# A minibinder along the helices and strands of prefoldin subunit 6

An arginine stood out at this site, a long, positively charged side chain beside a stretch of valines and leucines. It belonged to our target, prefoldin subunit 6 from green plants, and facing it was a helical minibinder of 63 residues. All the structures and binding effects described here were predicted by computation, and none was measured.

Target sequence: MSAAKDLKQQLEVHATALNKLQKDIAKNHQVRRQYTIQQGENEMVQKELELLDEDANVFKLIGPVLVKQDLVEAKANVNKRIDYISGELRRLDNVLKGLEEQQNTKKEEVLKLQQRIQALQPGKARA

Starting binder sequence: MSPRDRERLRRIRRIARRIARRPGDEAVRERGLAEIARILQEALPESPDIQELILAILARELN

That arginine was the target's Arg81. The binder's third helix ran past it, along the target helix bearing Val45, Glu48 and Leu49, and ended near a target loop containing Asn57. The binder's second helix faced the target strands carrying Phe59, Leu61 and Leu66. A script chose the mutations, and each was made on the best design so far, which we will call the reference.

## The binder's C-terminal end

Trial 1, Arg60Phe, ranked lower than the starting design. Arg60, near the end of the binder's third helix, had formed a salt bridge with the target's Glu48 and rested against its Leu52. With phenylalanine there, the binder could not be placed reliably, so we had no new contacts to read. A ring cannot pair with a carboxylate as arginine does, which was a plausible cause.

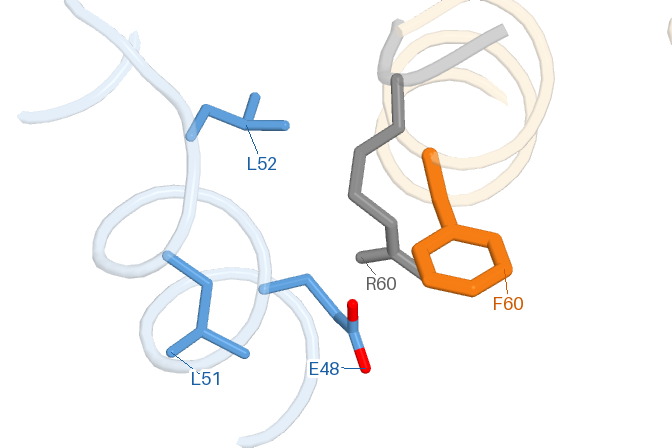
Arg60Phe is shown with target Glu48, Leu51 and Leu52, with the old side chain in gray, the new one in orange and the target's residues in blue. The close-ups each come from a single predicted structure, whose polar contacts are dashed; the text goes by what most predictions agree on, which may be fewer bonds.

Trial 2, Asn63Thr, left the ranking about level, and the reference stayed. The binder's terminal asparagine had lain against target Ala56 and Asn57 and made a hydrogen bond to the backbone of Asn57. Threonine only grazed Asn57. Apparently those contacts could be given up at little cost, at least with another small polar residue in place.

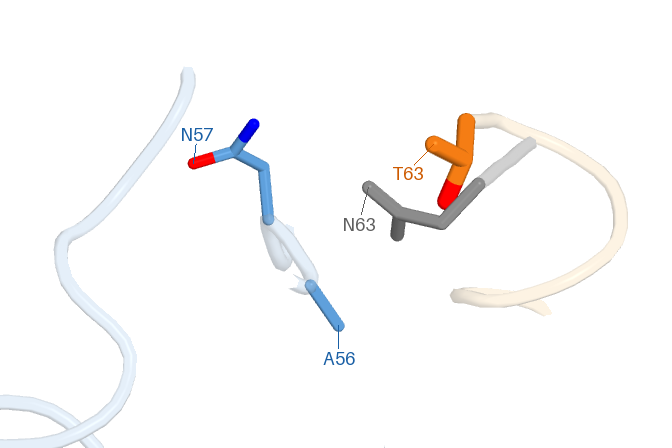
Asn63Thr is shown beside target Ala56 and Asn57.

## The central faces of the second and third helices

In trial 3, Ala37Phe was predicted to diminish binding. This alanine on the binder's second helix had been just within reach of target Leu61, Pro64 and Leu66. Such hydrophobic neighbors might seem to invite a larger group, but the variant gave no dependable arrangement. Perhaps there was too little room for a rigid ring.

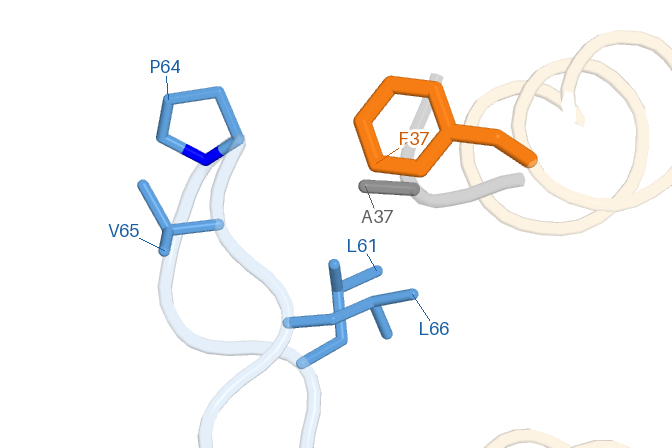
Ala37Phe is shown among target Leu61, Pro64, Val65 and Leu66.

In trial 4, Glu52Phe was predicted to boost binding, and it entered the reference. The glutamate, on the binder's third helix, had touched target Val45 and formed a salt bridge with Arg81. Phenylalanine lay against both, while the binder's Gln51 loosened its contact with target Leu61. How could losing a salt bridge help? Arginine also offers a hydrocarbon stem and a flat, charged head, both good partners for an aromatic ring. The ring probably suited the neighboring valine better as well, and avoided the cost of stripping water from a carboxylate.

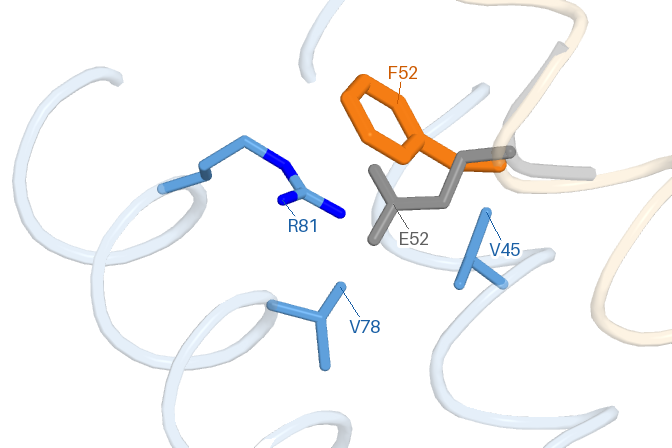
Glu52Phe is shown with target Val45, Val78 and Arg81.

Trial 5 brought Ala59Leu, which ranked far lower than the new reference. Two turns farther along the binder's third helix, the alanine had nestled against target Leu52 and Val58. No trustworthy placement emerged for the leucine variant. The likely reading was that a methyl group already filled this space, and a branched chain crowded it.

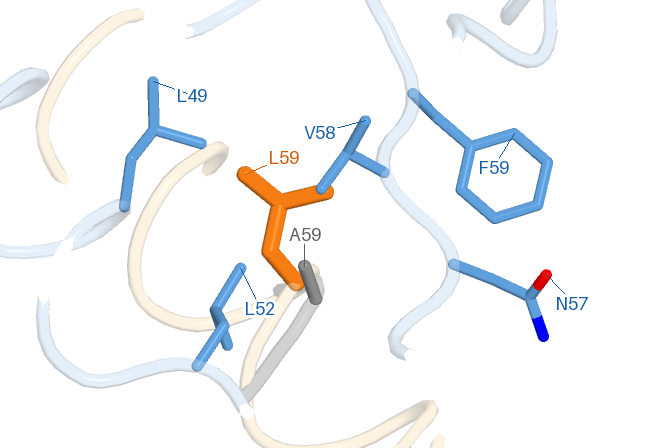
Ala59Leu is shown with target Leu49, Leu52, Asn57, Val58 and Phe59.

Ile36Tyr, in trial 6, was predicted to diminish binding sharply. From the binder's second helix, isoleucine had made a hydrophobic contact with target Leu66. The tyrosine complex was too uncertain to interpret, though a longer, flatter side chain with a polar tip may have fitted poorly against that leucine.

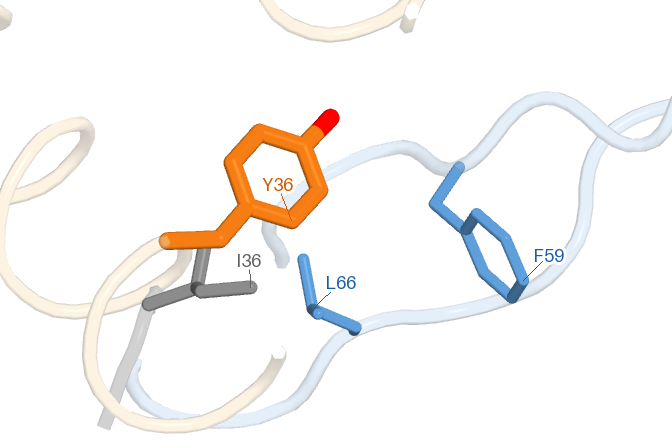
Ile36Tyr is shown near target Phe59 and Leu66.

With Leu55Trp, trial 7 ranked lower. Leucine, in the middle of the binder's third helix, had met target Phe59, Lys60 and Leu66. Tryptophan reached instead to target Val58, Gln69, Ala74, Asn77 and Val78, and hydrogen-bonded to the backbone of Phe59. Binder Ala37, Leu40 and Asp49 also picked up contacts. Yet binder Leu53, Ala56 and Ile57 came away from target Met44, Leu49 and Glu48, respectively. The bulky ring may have levered the helices apart, so that its new contacts came at too high a price.

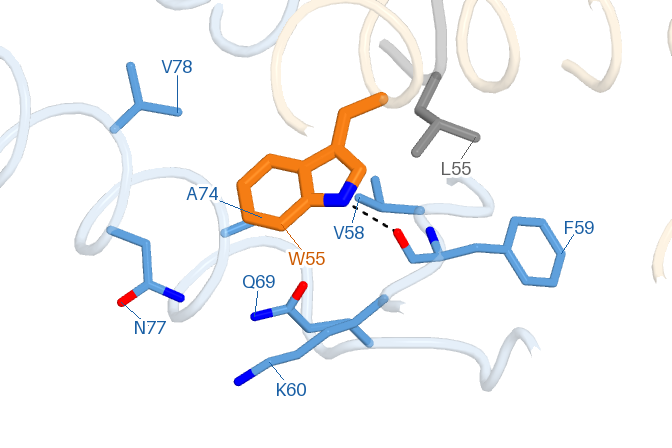
Leu55Trp is shown with target Val58, Phe59, Lys60, Gln69, Ala74, Asn77 and Val78.

## The target's strands and neighboring loops

Trial 8 tested Gln41Ala, and the design ranked lower. The glutamine, on the binder's second helix, had hydrogen-bonded to the backbone of target Gly63 and leaned on Pro64. Alanine merely brushed target Leu61, and the binder's Leu55 lost touch with target Leu66. Shortening the side chain seemed to release a hold on the turn between the target's strands.

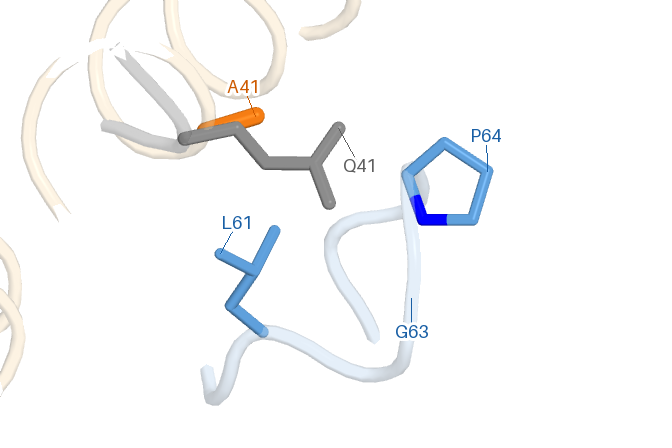
Gln41Ala is shown with target Leu61, Gly63 and Pro64.

Trial 9, Gln51Trp, was predicted to diminish binding greatly. In the reference, this glutamine on the binder's third helix made only glancing contact with target Leu61. The tryptophan variant had no credible bound position. So faint an original contact could hardly explain so large a loss, and the bulk of the new ring was the more likely culprit.

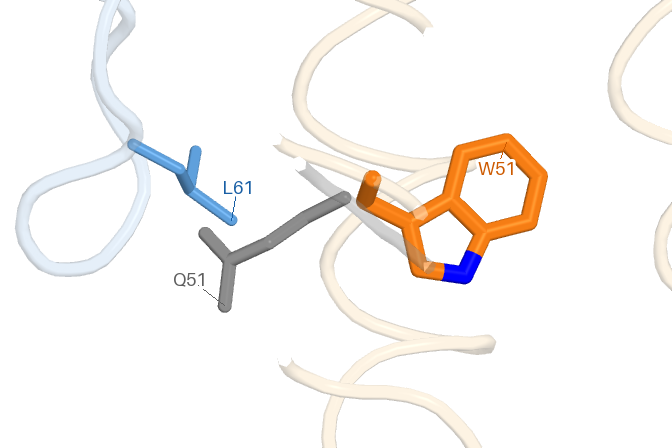
Gln51Trp is shown next to target Leu61.

Asn63Met, in trial 10, ranked far lower. The binder's terminal asparagine had still held its hydrogen bond to the backbone of target Asn57, while the methionine variant could not be modelled with confidence. Recall that threonine had given up this bond with no clear penalty, so its loss alone was a poor explanation. Methionine's length or nonpolar character may have mattered more.

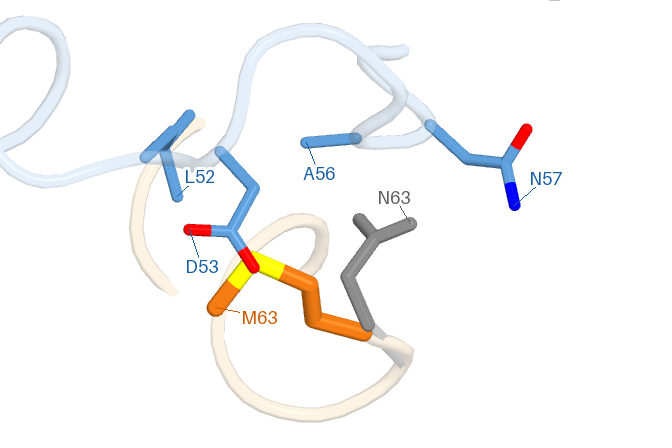
Asn63Met is shown with target Leu52, Asp53, Ala56 and Asn57.

In trial 11, Leu62Tyr was predicted to diminish binding. Leucine, at the end of the binder's third helix, had rested on target Phe59, and tyrosine kept that contact while adding Asn57. Elsewhere, binder Asp49 gained a hydrogen bond to target Gln38, and binder Ala56 traded target Leu49 for Val45. Binder Leu55 and Ile57 parted from target Leu66 and Glu48, respectively. As in trial 7, a larger ring appeared to disturb the seating of the helix.

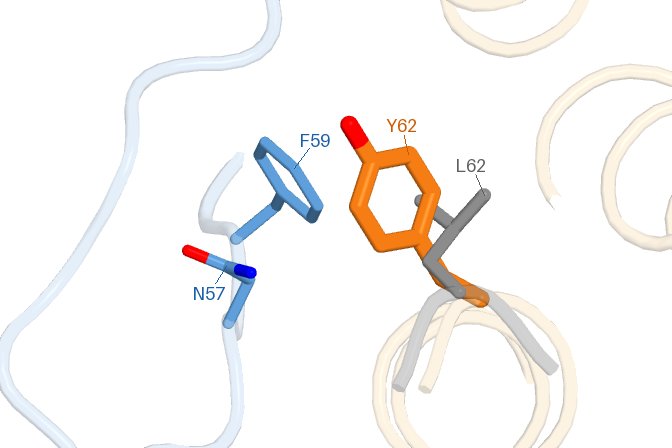
Leu62Tyr is shown beside target Asn57 and Phe59.

With Leu33Gln, trial 12 ranked higher, and the mutation joined Glu52Phe in the reference. Leucine, on the binder's second helix, had touched target Phe59 and Leu66, whereas glutamine kept only Leu66. Binder Asp49 gained contact and a hydrogen bond with target Gln38, but binder Gln41 left target Pro64, and binder Asp5 approached the like charge of target Glu41. These mixed changes did not clearly explain the gain. Possibly an amide was more comfortable at a partly exposed position.

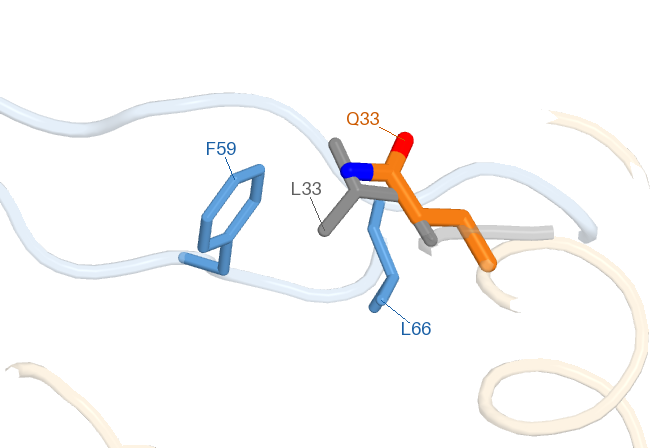
Leu33Gln is shown with target Phe59 and Leu66.

Trial 13, Leu44Lys, ranked lower than that reference. This leucine on the binder's second helix had only skimmed target Leu61, and lysine found no lasting partner on the target. Binder Arg60 regained its salt bridge to target Glu48 and binder Asn63 its contact with target Ala56, while binder Asp49 lost its hydrogen bond to target Gln38. The contacts left the cause unclear, although leucine may have helped hold the binder's own helices together.

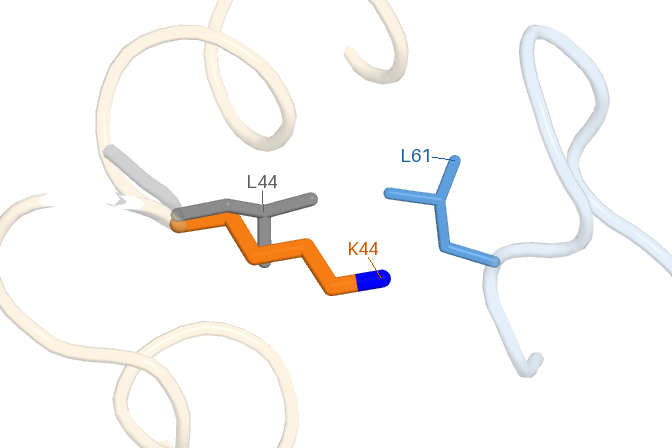
Leu44Lys is shown near target Leu61.

## Around the target's helices and Leu61

Ile50Asp, the mutation in trial 14, was predicted to diminish binding severely. The isoleucine, early in the binder's third helix, had lightly touched target Glu41. The aspartate variant yielded no reliable complex. A negative charge near that glutamate could have been repelled, and replacing a hydrophobic residue could also have unsettled the binder's fold.

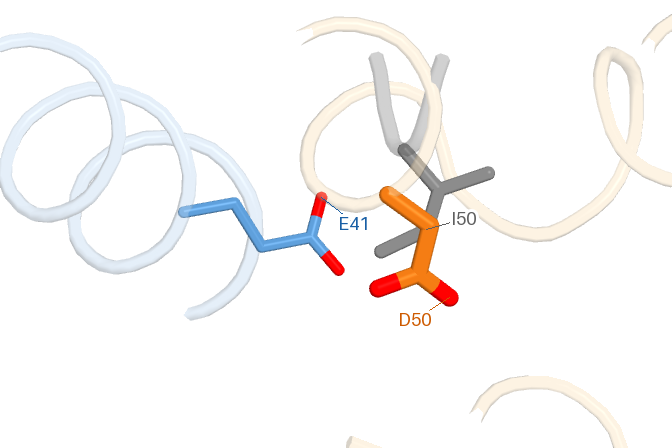
Ile50Asp is shown near target Glu41, with the variant laid onto the earlier design's pose.

Trial 15, Leu40Phe, ranked about even with the reference and was not kept. Leucine, on the binder's second helix, had been at the fringe of target Leu61 and Leu66. Phenylalanine settled against Leu61, and the binder shifted. Its Asp49 exchanged a hydrogen bond with target Gln38 for a salt bridge with Arg81, and its Phe52 reached target Asn77 and Val78. Binder Asp5 moved away from target Glu41, and binder Gln51 from target Leu61. All that rearrangement brought no clear predicted benefit.

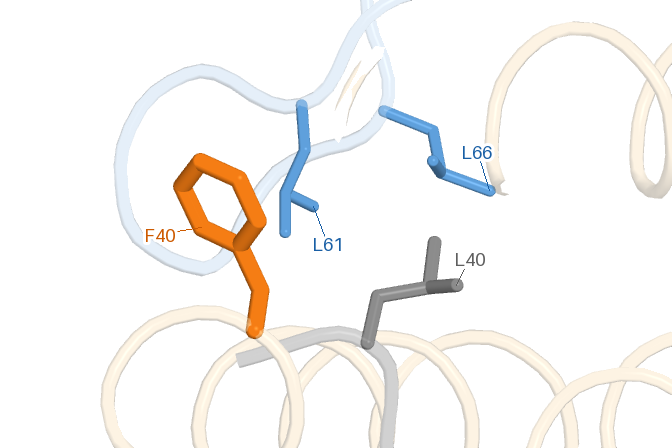
Leu40Phe is shown with target Leu61 and Leu66.

Trial 16 made the reversal Phe52Glu, and it ranked far lower. Where the binder's ring had lain against target Val45 and Arg81, glutamate kept the valine contact and restored the salt bridge. Binder Arg60 also paired with target Glu48 and binder Gln41 returned to target Pro64, while binder Asp49 lost target Gln38. The recovered salt bridges evidently did not make up for the ring. Phenylalanine had now outranked glutamate with either leucine or glutamine at binder position 33.

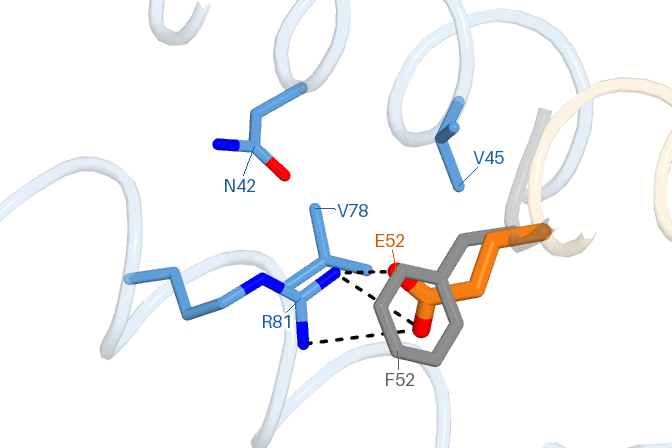
Phe52Glu is shown with target Asn42, Val45, Val78 and Arg81.

In trial 17, Ile54Ala was predicted to boost binding, and it was kept. Neither side chain at this position of the binder's third helix made persistent contact with the target, so the effect was presumably indirect. Binder Leu40 closed onto target Leu61, binder Gln41 onto target Pro64, and binder Asp49 formed a salt bridge with target Arg81 in place of its hydrogen bond to Gln38. Binder Asp5 drew away from target Glu41, and binder Gln51 from target Leu61. Several of these changes had appeared without benefit in trial 15, so they were at best a partial explanation. Alanine favors helices, and its small size may have let the binder settle differently.

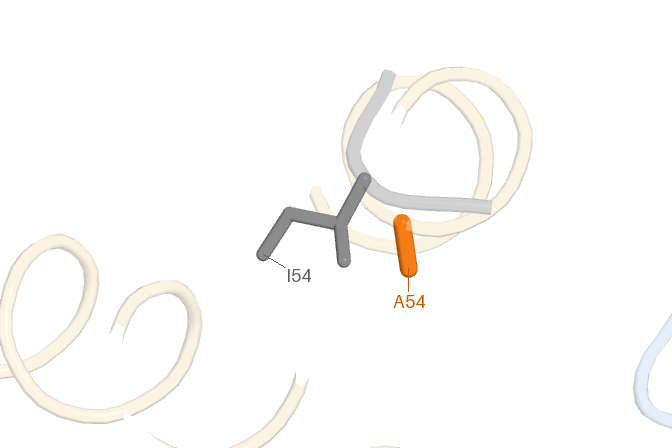
Ile54Ala is shown with no target residue close enough to be drawn.

## The whole interface

The best design carried Leu33Gln, Glu52Phe and Ile54Ala. It ranked far higher than the start, and its interface was predicted with confidence.

Final binder sequence: MSPRDRERLRRIRRIARRIARRPGDEAVRERGQAEIARILQEALPESPDIQFLALAILARELN

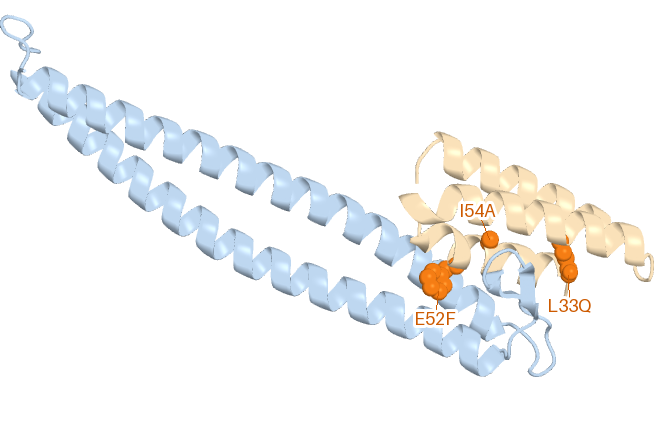
The whole final complex is shown with the target in pale blue, the binder in pale orange and the side chains that differ from the start as orange spheres.

So what did this target want? The predictions most clearly favored phenylalanine over glutamate at binder position 52, where the ring ended up against target Val45, Asn77, Val78 and Arg81. Charge pairing came from the binder's Asp49, with that same arginine, and its Arg60, with target Glu48. Toward the target's strands, the predictions favored aliphatic side chains at binder positions 36, 44, 55 and 62, and glutamine at 33 and 41. Position 40 accepted leucine or phenylalanine, and position 63 a small polar residue. Alanine was preferred at 37 and 59, where room seemed scarce, and at 54, away from direct contact.

The predictions argued against aromatic rings at binder positions 36, 37, 51, 55, 60 and 62, leucine at 59, methionine at 63, lysine at 44 and aspartate at 50. They favored a ring beside the target's arginine, with modest side chains across the rest of the hydrophobic face.